# Shaping a nanobody against a Roadblock/LC7 protein

A lysine on one helix of our target, a Roadblock/LC7 family protein from Methanococcales, meets the starting nanobody through its charge, its long side chain and its backbone.

Target: MGNRDLSNLIKRAYLQSLKGEREGDREEEVEAIRETIKSAKKIVVATNNEKKFKVIKNIISEICDAEIKMIDLDTKVADLSRMPAIAKGLIALDVEDADLYIARGRLGVPGSGSMLVIMDSKGRILTASLSESSAIHKESLERRIEKEVKDALRRVGL

Starting nanobody: QVQLQESGGGLVQAGGSLRLSCAASGSILSIYYMGWYRQAPGKQRELVAHSISSGRGRYADSVKGRFTISRDNAKNTVYLQMNSLKPEDTAVYYCNADIGKPGPKYRSYWGQGTQVTVSS

Modelled complex:
């Protein structure tokens, strides 16, 4: 956890919303997300596919010096869930101790495309990205994952 | 408290070069992350380049091959070498630096910005 407690910022934001005082995200909140990502010491990627893992690791290694490891568990069971990408992240959260969890999978129902999500140590979604179904998109899987990771980072100014 | 001071901005013709500097001052232990952002009128601030302590970094696609980020740890200074400048590079450039090791004392700081104007 960074020196600015993300839980406290979230609580303050929720209280503002309950009082009708919230007018969108504050710069401090986005900065806390950036700090949480940049300061990670250990990151788990919720895939046992070496090719997918390497693409994600190469990009994440450009923004922090964390130890980045692949989960040693097959997460294919998540494909039976309503939100496979999120389910993979939660599986990793359940079995690994890390500062961040990165997961990629189907967004929703078959045909809905894919989602890449970055979760913190409490399973809170810090950022995410979406891409179209491969059925209507011709780019290689590695190129799509590269775009997804970069887009997720760009959304929070990384 | 840490302060960041940018310098090196100015007016330059397209195709020219500029070198931006960002000097960090105050009680500084180590610079973990350094980055350059820019904001053109009417647009959102965007990442230009960053570097972490291991030397790894990333560049925005629009500046790859033209801009180079570097650091001089002895001077607590980070640089952005900008070559082959284009009118679309016109913006206020901001330095961002994270001080401290990852953990409780990790803090992010911003400079006040320096104007870069590229004329055709």
């Amino acid at each position: 956890m960074g020196n600015r407690d993300l839980s406290n910022l979230i609580k303050r934001a929720y209280l503002q919303s309950l009082k009708g005082e919230r007018e969108g995200d504050r710069e401090e909140e986005v900065e806390a997300i950036r700090e949480t990502i940049k300061s990670a010491k250990k990151i788990v990627v919720a895939t046992n596919n070496e090719k997918k893992f390497k693409v994600i690791k190469n990009i994440i290694s450009e923004i922090c010096d964390a130890e980045i490891k692949m989960i040693d568990l097959d997460t294919k069971v998540a494909d039976l869930s309503r939100m496979p990408a999120i389910a993979k992240g939660l599986i990793a959260l359940d079995v690994e101790d890390a500062d961040l969890y990165i997961a990629r999978g189907r967004l929703g129902v078959p045909g809905s495309g894919s989602m890449l999500v970055i979760m913190d140590s409490k399973g809170r979604i810090l950022t995410a990205s979406l891409s179209e179904s491969s059925a209507i998109h011709k780019e290689s899987l590695e190129r799509r994952i590269e775009k997804e990771v970069k887009d997720a980072l760009r959304r929070v100014g990384l | 408290q840490v302060q960041l001071q940018e310098s090196g901005g100015g007016l330059v013709q397209a195709g020219g070069s500029l070198r931006l500097s960002c000097a960090a001052s105050g009680s500084i232990l180590s610079i973990y992350y350094m980055g350059w952002y820019r904001q053109a009128p009417g647009k959102q601030r965007e990442l230009v380049a960053h570097s972490i302590s291991s030397g790894r970094g990333r560049y925005a696609d629009s500046v790859k091959g033209r801009f180079t980020i570097s650091r001089d740890n002895a001077k607590n200074t980070v640089y952005l070498q900008m070559n082959s400048l284009k009118p679309e590079d016109t913006a206020v450039y901001y330095c961002n630096a994270d001080i401290g090791k990852p953990g409780p004392k990790y803090r992010s700081y911003w400079g006040q910005g320096t104007q870069v104007t590229v004329s055709s």

Numbering runs sequentially along each chain. That lysine is target Lys38, which forms a salt bridge with binder Asp98, rests against binder Tyr33 and hydrogen-bonds to binder Tyr32. All structures and binding effects here are computed rather than measured.

Each design changes the best binder so far, called the reference. Residues belong to the binder unless assigned to the target.

## His50Tyr

Is there any predicted binding penalty from His50Tyr?

Result: Yes, a large one. His50 in CDR2 hydrogen-bonds to the backbone of target Glu62 and lies against target Ile63. With tyrosine, no reliable complex emerges, perhaps because the longer side chain cannot fit there. We keep histidine.

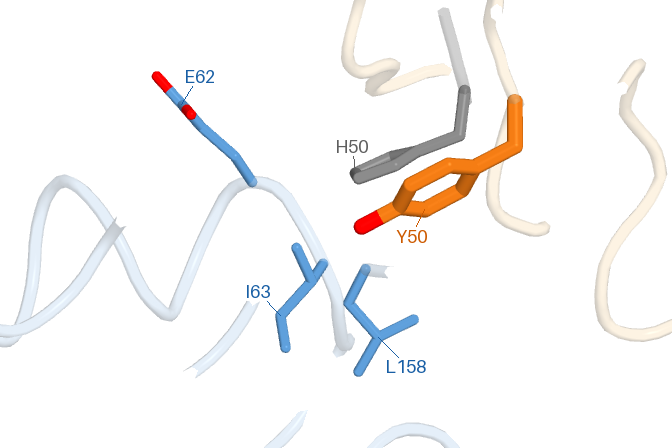
His50Tyr, with the old side chain gray, the new one orange, and target Glu62, Ile63 and Leu158 blue. Only one of the repeated predictions is pictured each time, with dashes for its possible hydrogen bonds; a bond that most other predictions lack is treated as absent in the text.

## Ser53Arg and Arg56Lys

Is predicted binding lost with Ser53Arg and Arg56Lys?

Result: No, it is gained. Ser53 hydrogen-bonds to target Asp65 through its side chain, whereas Arg53 uses its backbone. Lys56 touches target Ser61 as the arginine does, and Tyr32 loses its bonds to the target backbone. Added positive charge near Asp65 may help, though neither change is tested alone. Both enter the reference.

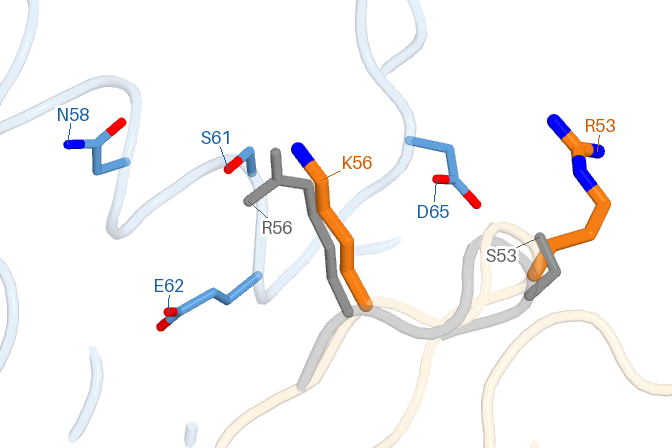
Ser53Arg and Arg56Lys with target Asn58, Ser61, Glu62 and Asp65.

## Tyr33Phe

Should we expect Tyr33Phe to leave binding intact, or alter it?

Result: Expect it to be much worse. The CDR1 ring still meets target Lys38 without its hydroxyl, but His50 leaves target Ile63, and Ile52 and Arg53 lose contacts with target Asp65. The polar group may help seat the neighbouring loop. We keep tyrosine.

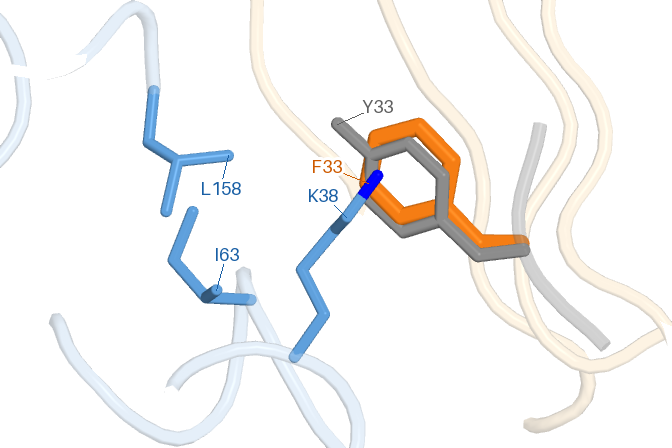
Tyr33Phe with target Lys38, Ile63 and Leu158.

## Lys56Thr and Arg58Phe

Could Lys56Thr and Arg58Phe boost binding?

Result: No, predicted binding falls sharply. In the reference, Lys56 touches target Ser61, while Arg58 lies along target Glu62 and hydrogen-bonds to the backbone of target Leu158. The variant cannot be placed with confidence, plausibly because two positive charges vanish beside a glutamate. Both changes are dropped.

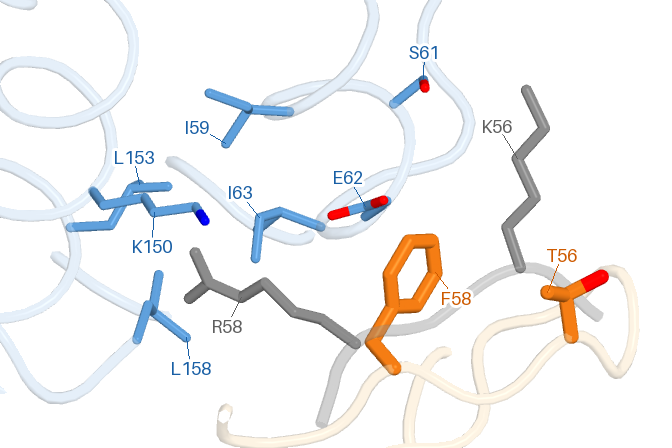
Lys56Thr and Arg58Phe laid onto the reference pose, with target Ser61, Glu62 and Leu158.

## Ile52Leu

Is Ile52Leu a gain-of-affinity substitution?

Result: No, it reduces computed affinity. Either side chain covers target Glu62 through Asp65, but with leucine the backbones of Arg53 and Ser54 lose their hydrogen bonds to target Asp65. Moving the side chain's branch point may shift the loop. Isoleucine stays.

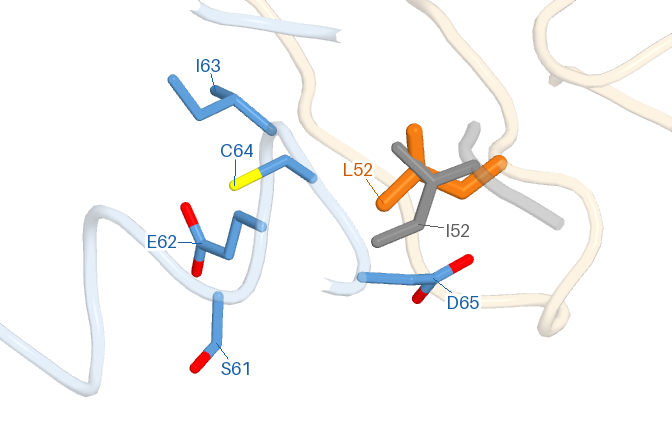
Ile52Leu with target Ser61 through Asp65.

## Arg53Ser and Arg107Gln

Are Arg53Ser and Arg107Gln expected to increase affinity?

Result: No, a large decrease is expected. Gln107 removes a like-charge pairing with target Arg4, but gives up the packing there and only grazes target Asn3. Ser53 hydrogen-bonds to target Asp65, yet Ile52 and the Ser54 backbone lose that partner, and Ser108 stops packing against target Glu31. Lost contact may outweigh the charge relief. The reference stands.

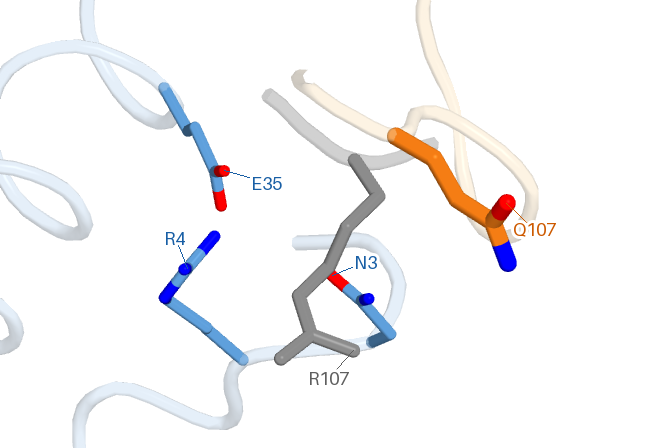
Arg107Gln with target Asn3, Arg4 and Glu35.

## Ser54Tyr, Arg58Glu, Arg107His and Ser108Arg

Is there any penalty from Ser54Tyr, Arg58Glu, Arg107His and Ser108Arg?

Result: Yes, a heavy one is predicted, with no dependable binding arrangement. In the reference, Ser54 hydrogen-bonds to target Asp65, Ser108 does so to target Glu31, Glu35 and Lys38, and Arg107 touches target Arg4. Bulky replacements could crowd the serine sites, and Glu58 could repel target Glu62, but we cannot separate the effects. None is kept.

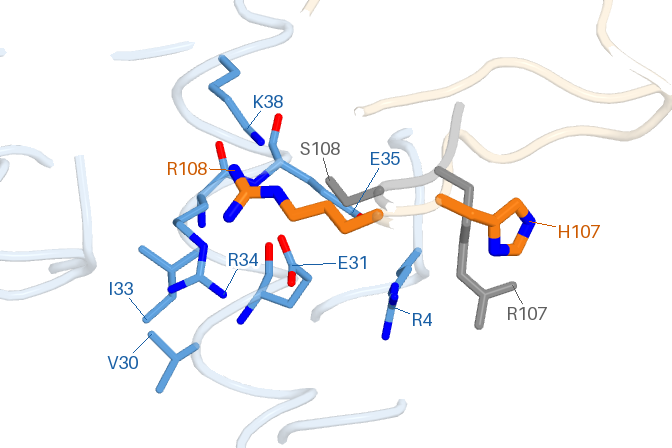
Arg107His and Ser108Arg laid onto the reference pose, with target Arg4, Glu31, Glu35 and Lys38.

## Tyr33Asp and Gly103Lys

Is binding lost with Tyr33Asp and Gly103Lys?

Result: Yes, modelled binding declines steeply, and the nanobody's placement becomes uncertain. Aspartate offers target Lys38 an opposite charge but removes the ring it rests on. Lysine may also distort CDR3 where the Gly103 backbone bonds to target Asn3. We discard both.

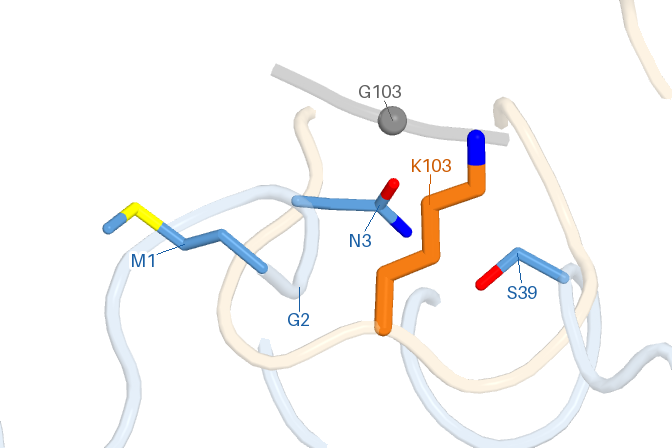
Gly103Lys laid onto the reference pose, with target Met1, Gly2, Asn3 and Ser39.

## Tyr33Trp

Should we expect Tyr33Trp to leave binding intact, or alter it?

Result: Expect it to improve. Tryptophan keeps the contact with target Lys38 and also reaches target Ile63 and Leu158, while Tyr32 regains its bond to the backbone of target Asp65. The CDR2 contacts lost with phenylalanine disappear here too, so the larger ring's extra nonpolar contact probably helps compensate. This becomes the reference.

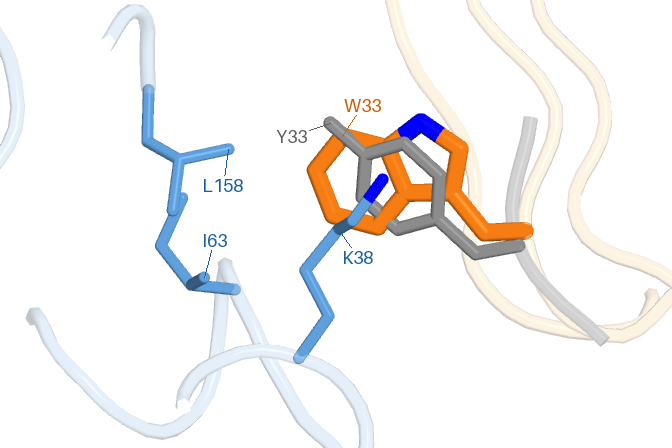
Tyr33Trp with target Lys38, Ile63 and Leu158.

## Tyr109Ile

Could Tyr109Ile strengthen the hold on the target?

Result: No, it is predicted to weaken it. Tyr109 only brushes target Met1, and isoleucine finds no lasting partner. Yet Trp33 loses target Ile63 and Leu158, Arg53 loses the salt bridge it now makes with target Asp65, and Lys64 approaches the like charge of target Lys150. The effect seems indirect. Tyrosine stays.

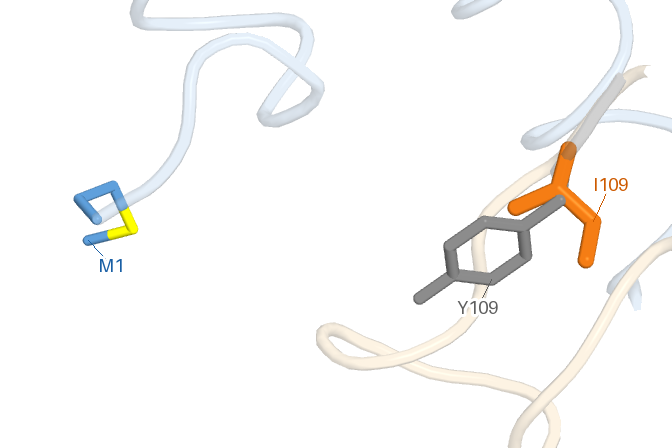
Tyr109Ile with target Met1.

## Pro102Asn and Lys105Asn

Do Pro102Asn and Lys105Asn bring a gain of affinity?

Result: No, computed affinity drops greatly. Asn102 keeps proline's contacts with target Ser39 and Lys41 and adds a hydrogen bond to that serine's backbone. Position 105 has no stable partner either way. Ser108 loses a hydrogen bond to target Glu35, though this hardly explains so large a fall. Neither change is adopted.

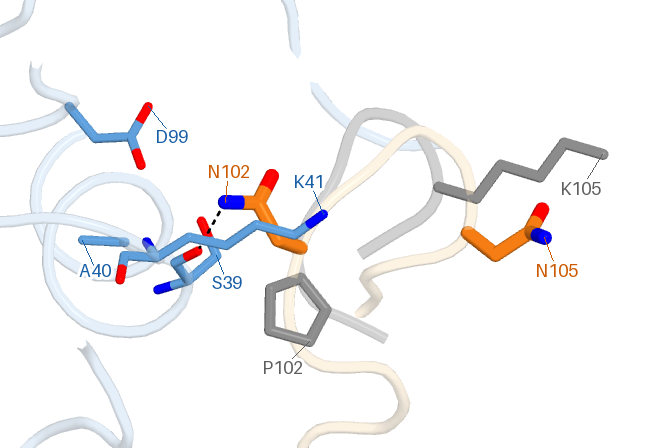
Pro102Asn and Lys105Asn with target Ser39, Ala40 and Lys41.

## Lys101Arg and Pro102Asn

Are Lys101Arg and Pro102Asn expected to increase affinity?

Result: No, a large decrease is expected. Neither residue at 101 holds the target steadily, and Asn102 gives up proline's contacts. Ile52 leaves target Ile63 and Ser108 loses a bond to target Glu35, losses that a new salt bridge from Asp61 to target Lys150 apparently cannot offset. The reference stands.

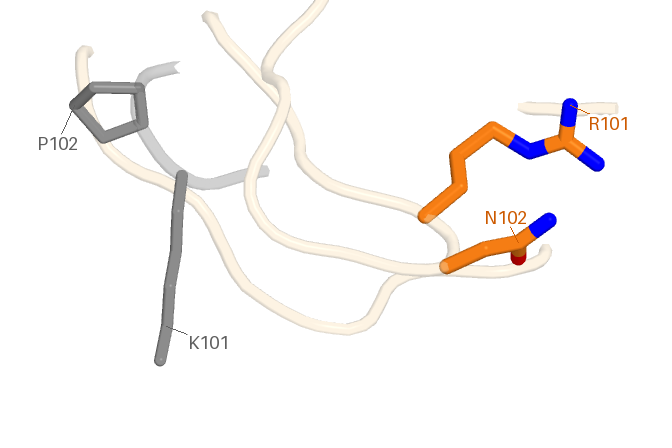
Lys101Arg and Pro102Asn, with the earlier binder laid onto the new pose.

## Tyr32Ala, Pro102Leu, Tyr106Trp and Arg107Glu

Do Tyr32Ala, Pro102Leu, Tyr106Trp and Arg107Glu carry any binding penalty?

Result: Yes, a severe one is predicted, and no convincing complex forms. Alanine cannot make Tyr32's hydrogen bonds to the target backbone at Lys38 and Asp65. The other changes alter CDR3 where Pro102 and Tyr106 meet target Glu35, Ser39 and Lys41, and where Arg107 meets the target's N-terminus. Any could contribute, and all are dropped.

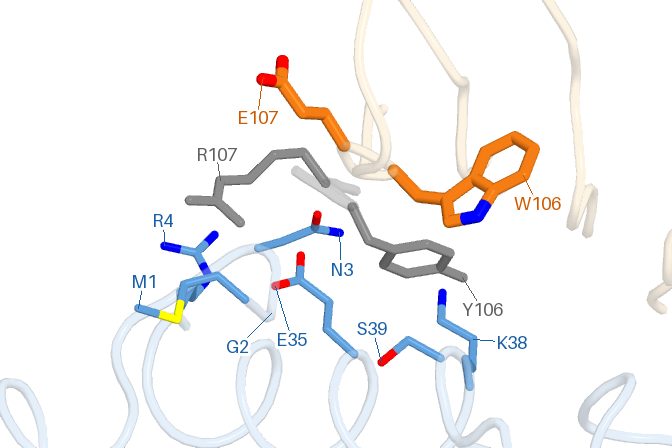
Tyr106Trp and Arg107Glu with target Asn3, Arg4, Glu35 and Ser39.

## Arg58Thr and Asn96Asp

Is binding lost with Arg58Thr and Asn96Asp?

Result: Yes, predicted binding declines greatly, leaving no trustworthy pose. Threonine cannot reproduce Arg58's salt bridge with target Glu62, whereas Asn96 only skims target Lys38. Losing the arginine is the likelier cause, though it is not isolated. We keep neither.

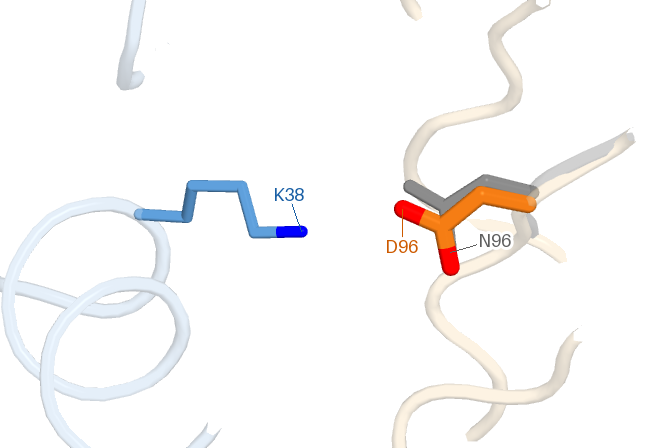
Asn96Asp laid onto the reference pose, with target Lys38.

## Leu29Ser, Arg53Gly, Pro102Asn and Lys105Asn

Should we expect Leu29Ser, Arg53Gly, Pro102Asn and Lys105Asn to leave binding intact, or alter it?

Result: Expect better binding. The changed residues explain little: position 29 has no steady partner either way, Gly53 forfeits the salt bridge to target Asp65, Asn102 only grazes target Lys41, and Asn105 brushes target Gly2 and Asn3. However, the unchanged Lys101 now bonds to the target backbone at Lys38 and Ala40 and lies against target Ser39. The same asparagine pair fares badly alone, so Ser29, Gly53 or both may let the loops settle differently. All four are kept.

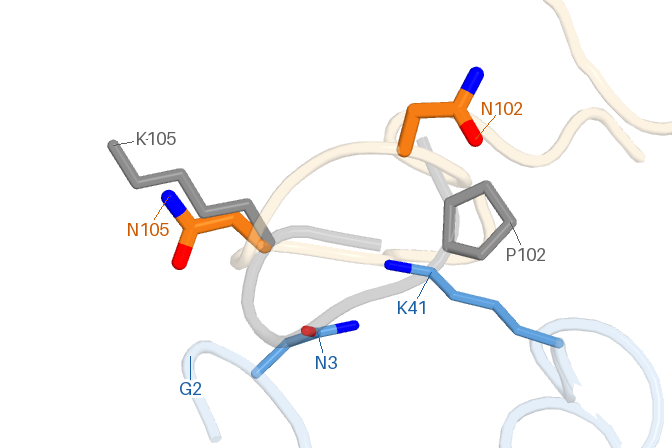
Pro102Asn and Lys105Asn with target Gly2, Asn3 and Lys41, the earlier binder laid onto the new pose.

## What the target wants

This last design is the best overall, predicted to bind far better than the start and with a confidently modelled interface. It carries Leu29Ser, Tyr33Trp, Ser53Gly, Arg56Lys, Pro102Asn and Lys105Asn.

Final nanobody: QVQLQESGGGLVQAGGSLRLSCAASGSISSIYWMGWYRQAPGKQRELVAHSIGSGKGRYADSVKGRFTISRDNAKNTVYLQMNSLKPEDTAVYYCNADIGKNGPNYRSYWGQGTQVTVSS

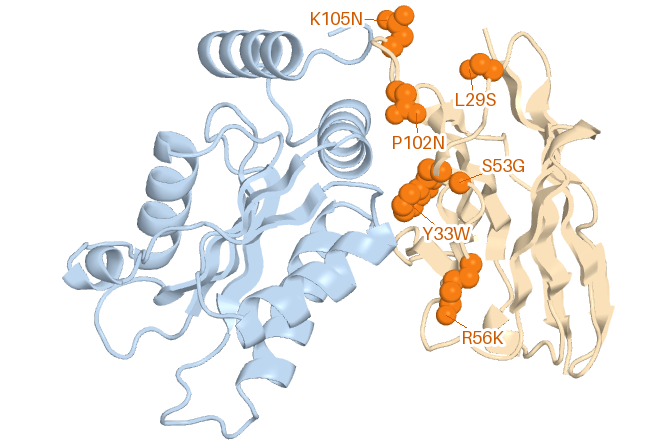
The final complex, with the target pale blue, the binder pale orange and side chains that differ from the start as orange spheres.

The predictions favor surrounding target Lys38, with Asp98 for its charge, Tyr32 and Lys101 for its backbone, and a large aromatic at 33 that also reaches target Ile63 and Leu158. Tryptophan there is the only improvement traced to a single change.

Along target Glu62 to Asp65, they favor histidine at 50, beta-branched isoleucine at 52 and arginine at 58. Target Glu31 and Glu35 are met by small, hydrogen-bonding Ser108 and the rings of Tyr106 and Trp110.

They disfavor tyrosine at 50, phenylalanine at 33, leucine at 52 and isoleucine at 109. Every design replacing Arg58 or Arg107 also fares far worse, though always alongside other changes. Asparagines at 102 and 105 are favored only together with the changes at 29 and 53, so avoid carrying that pair over alone.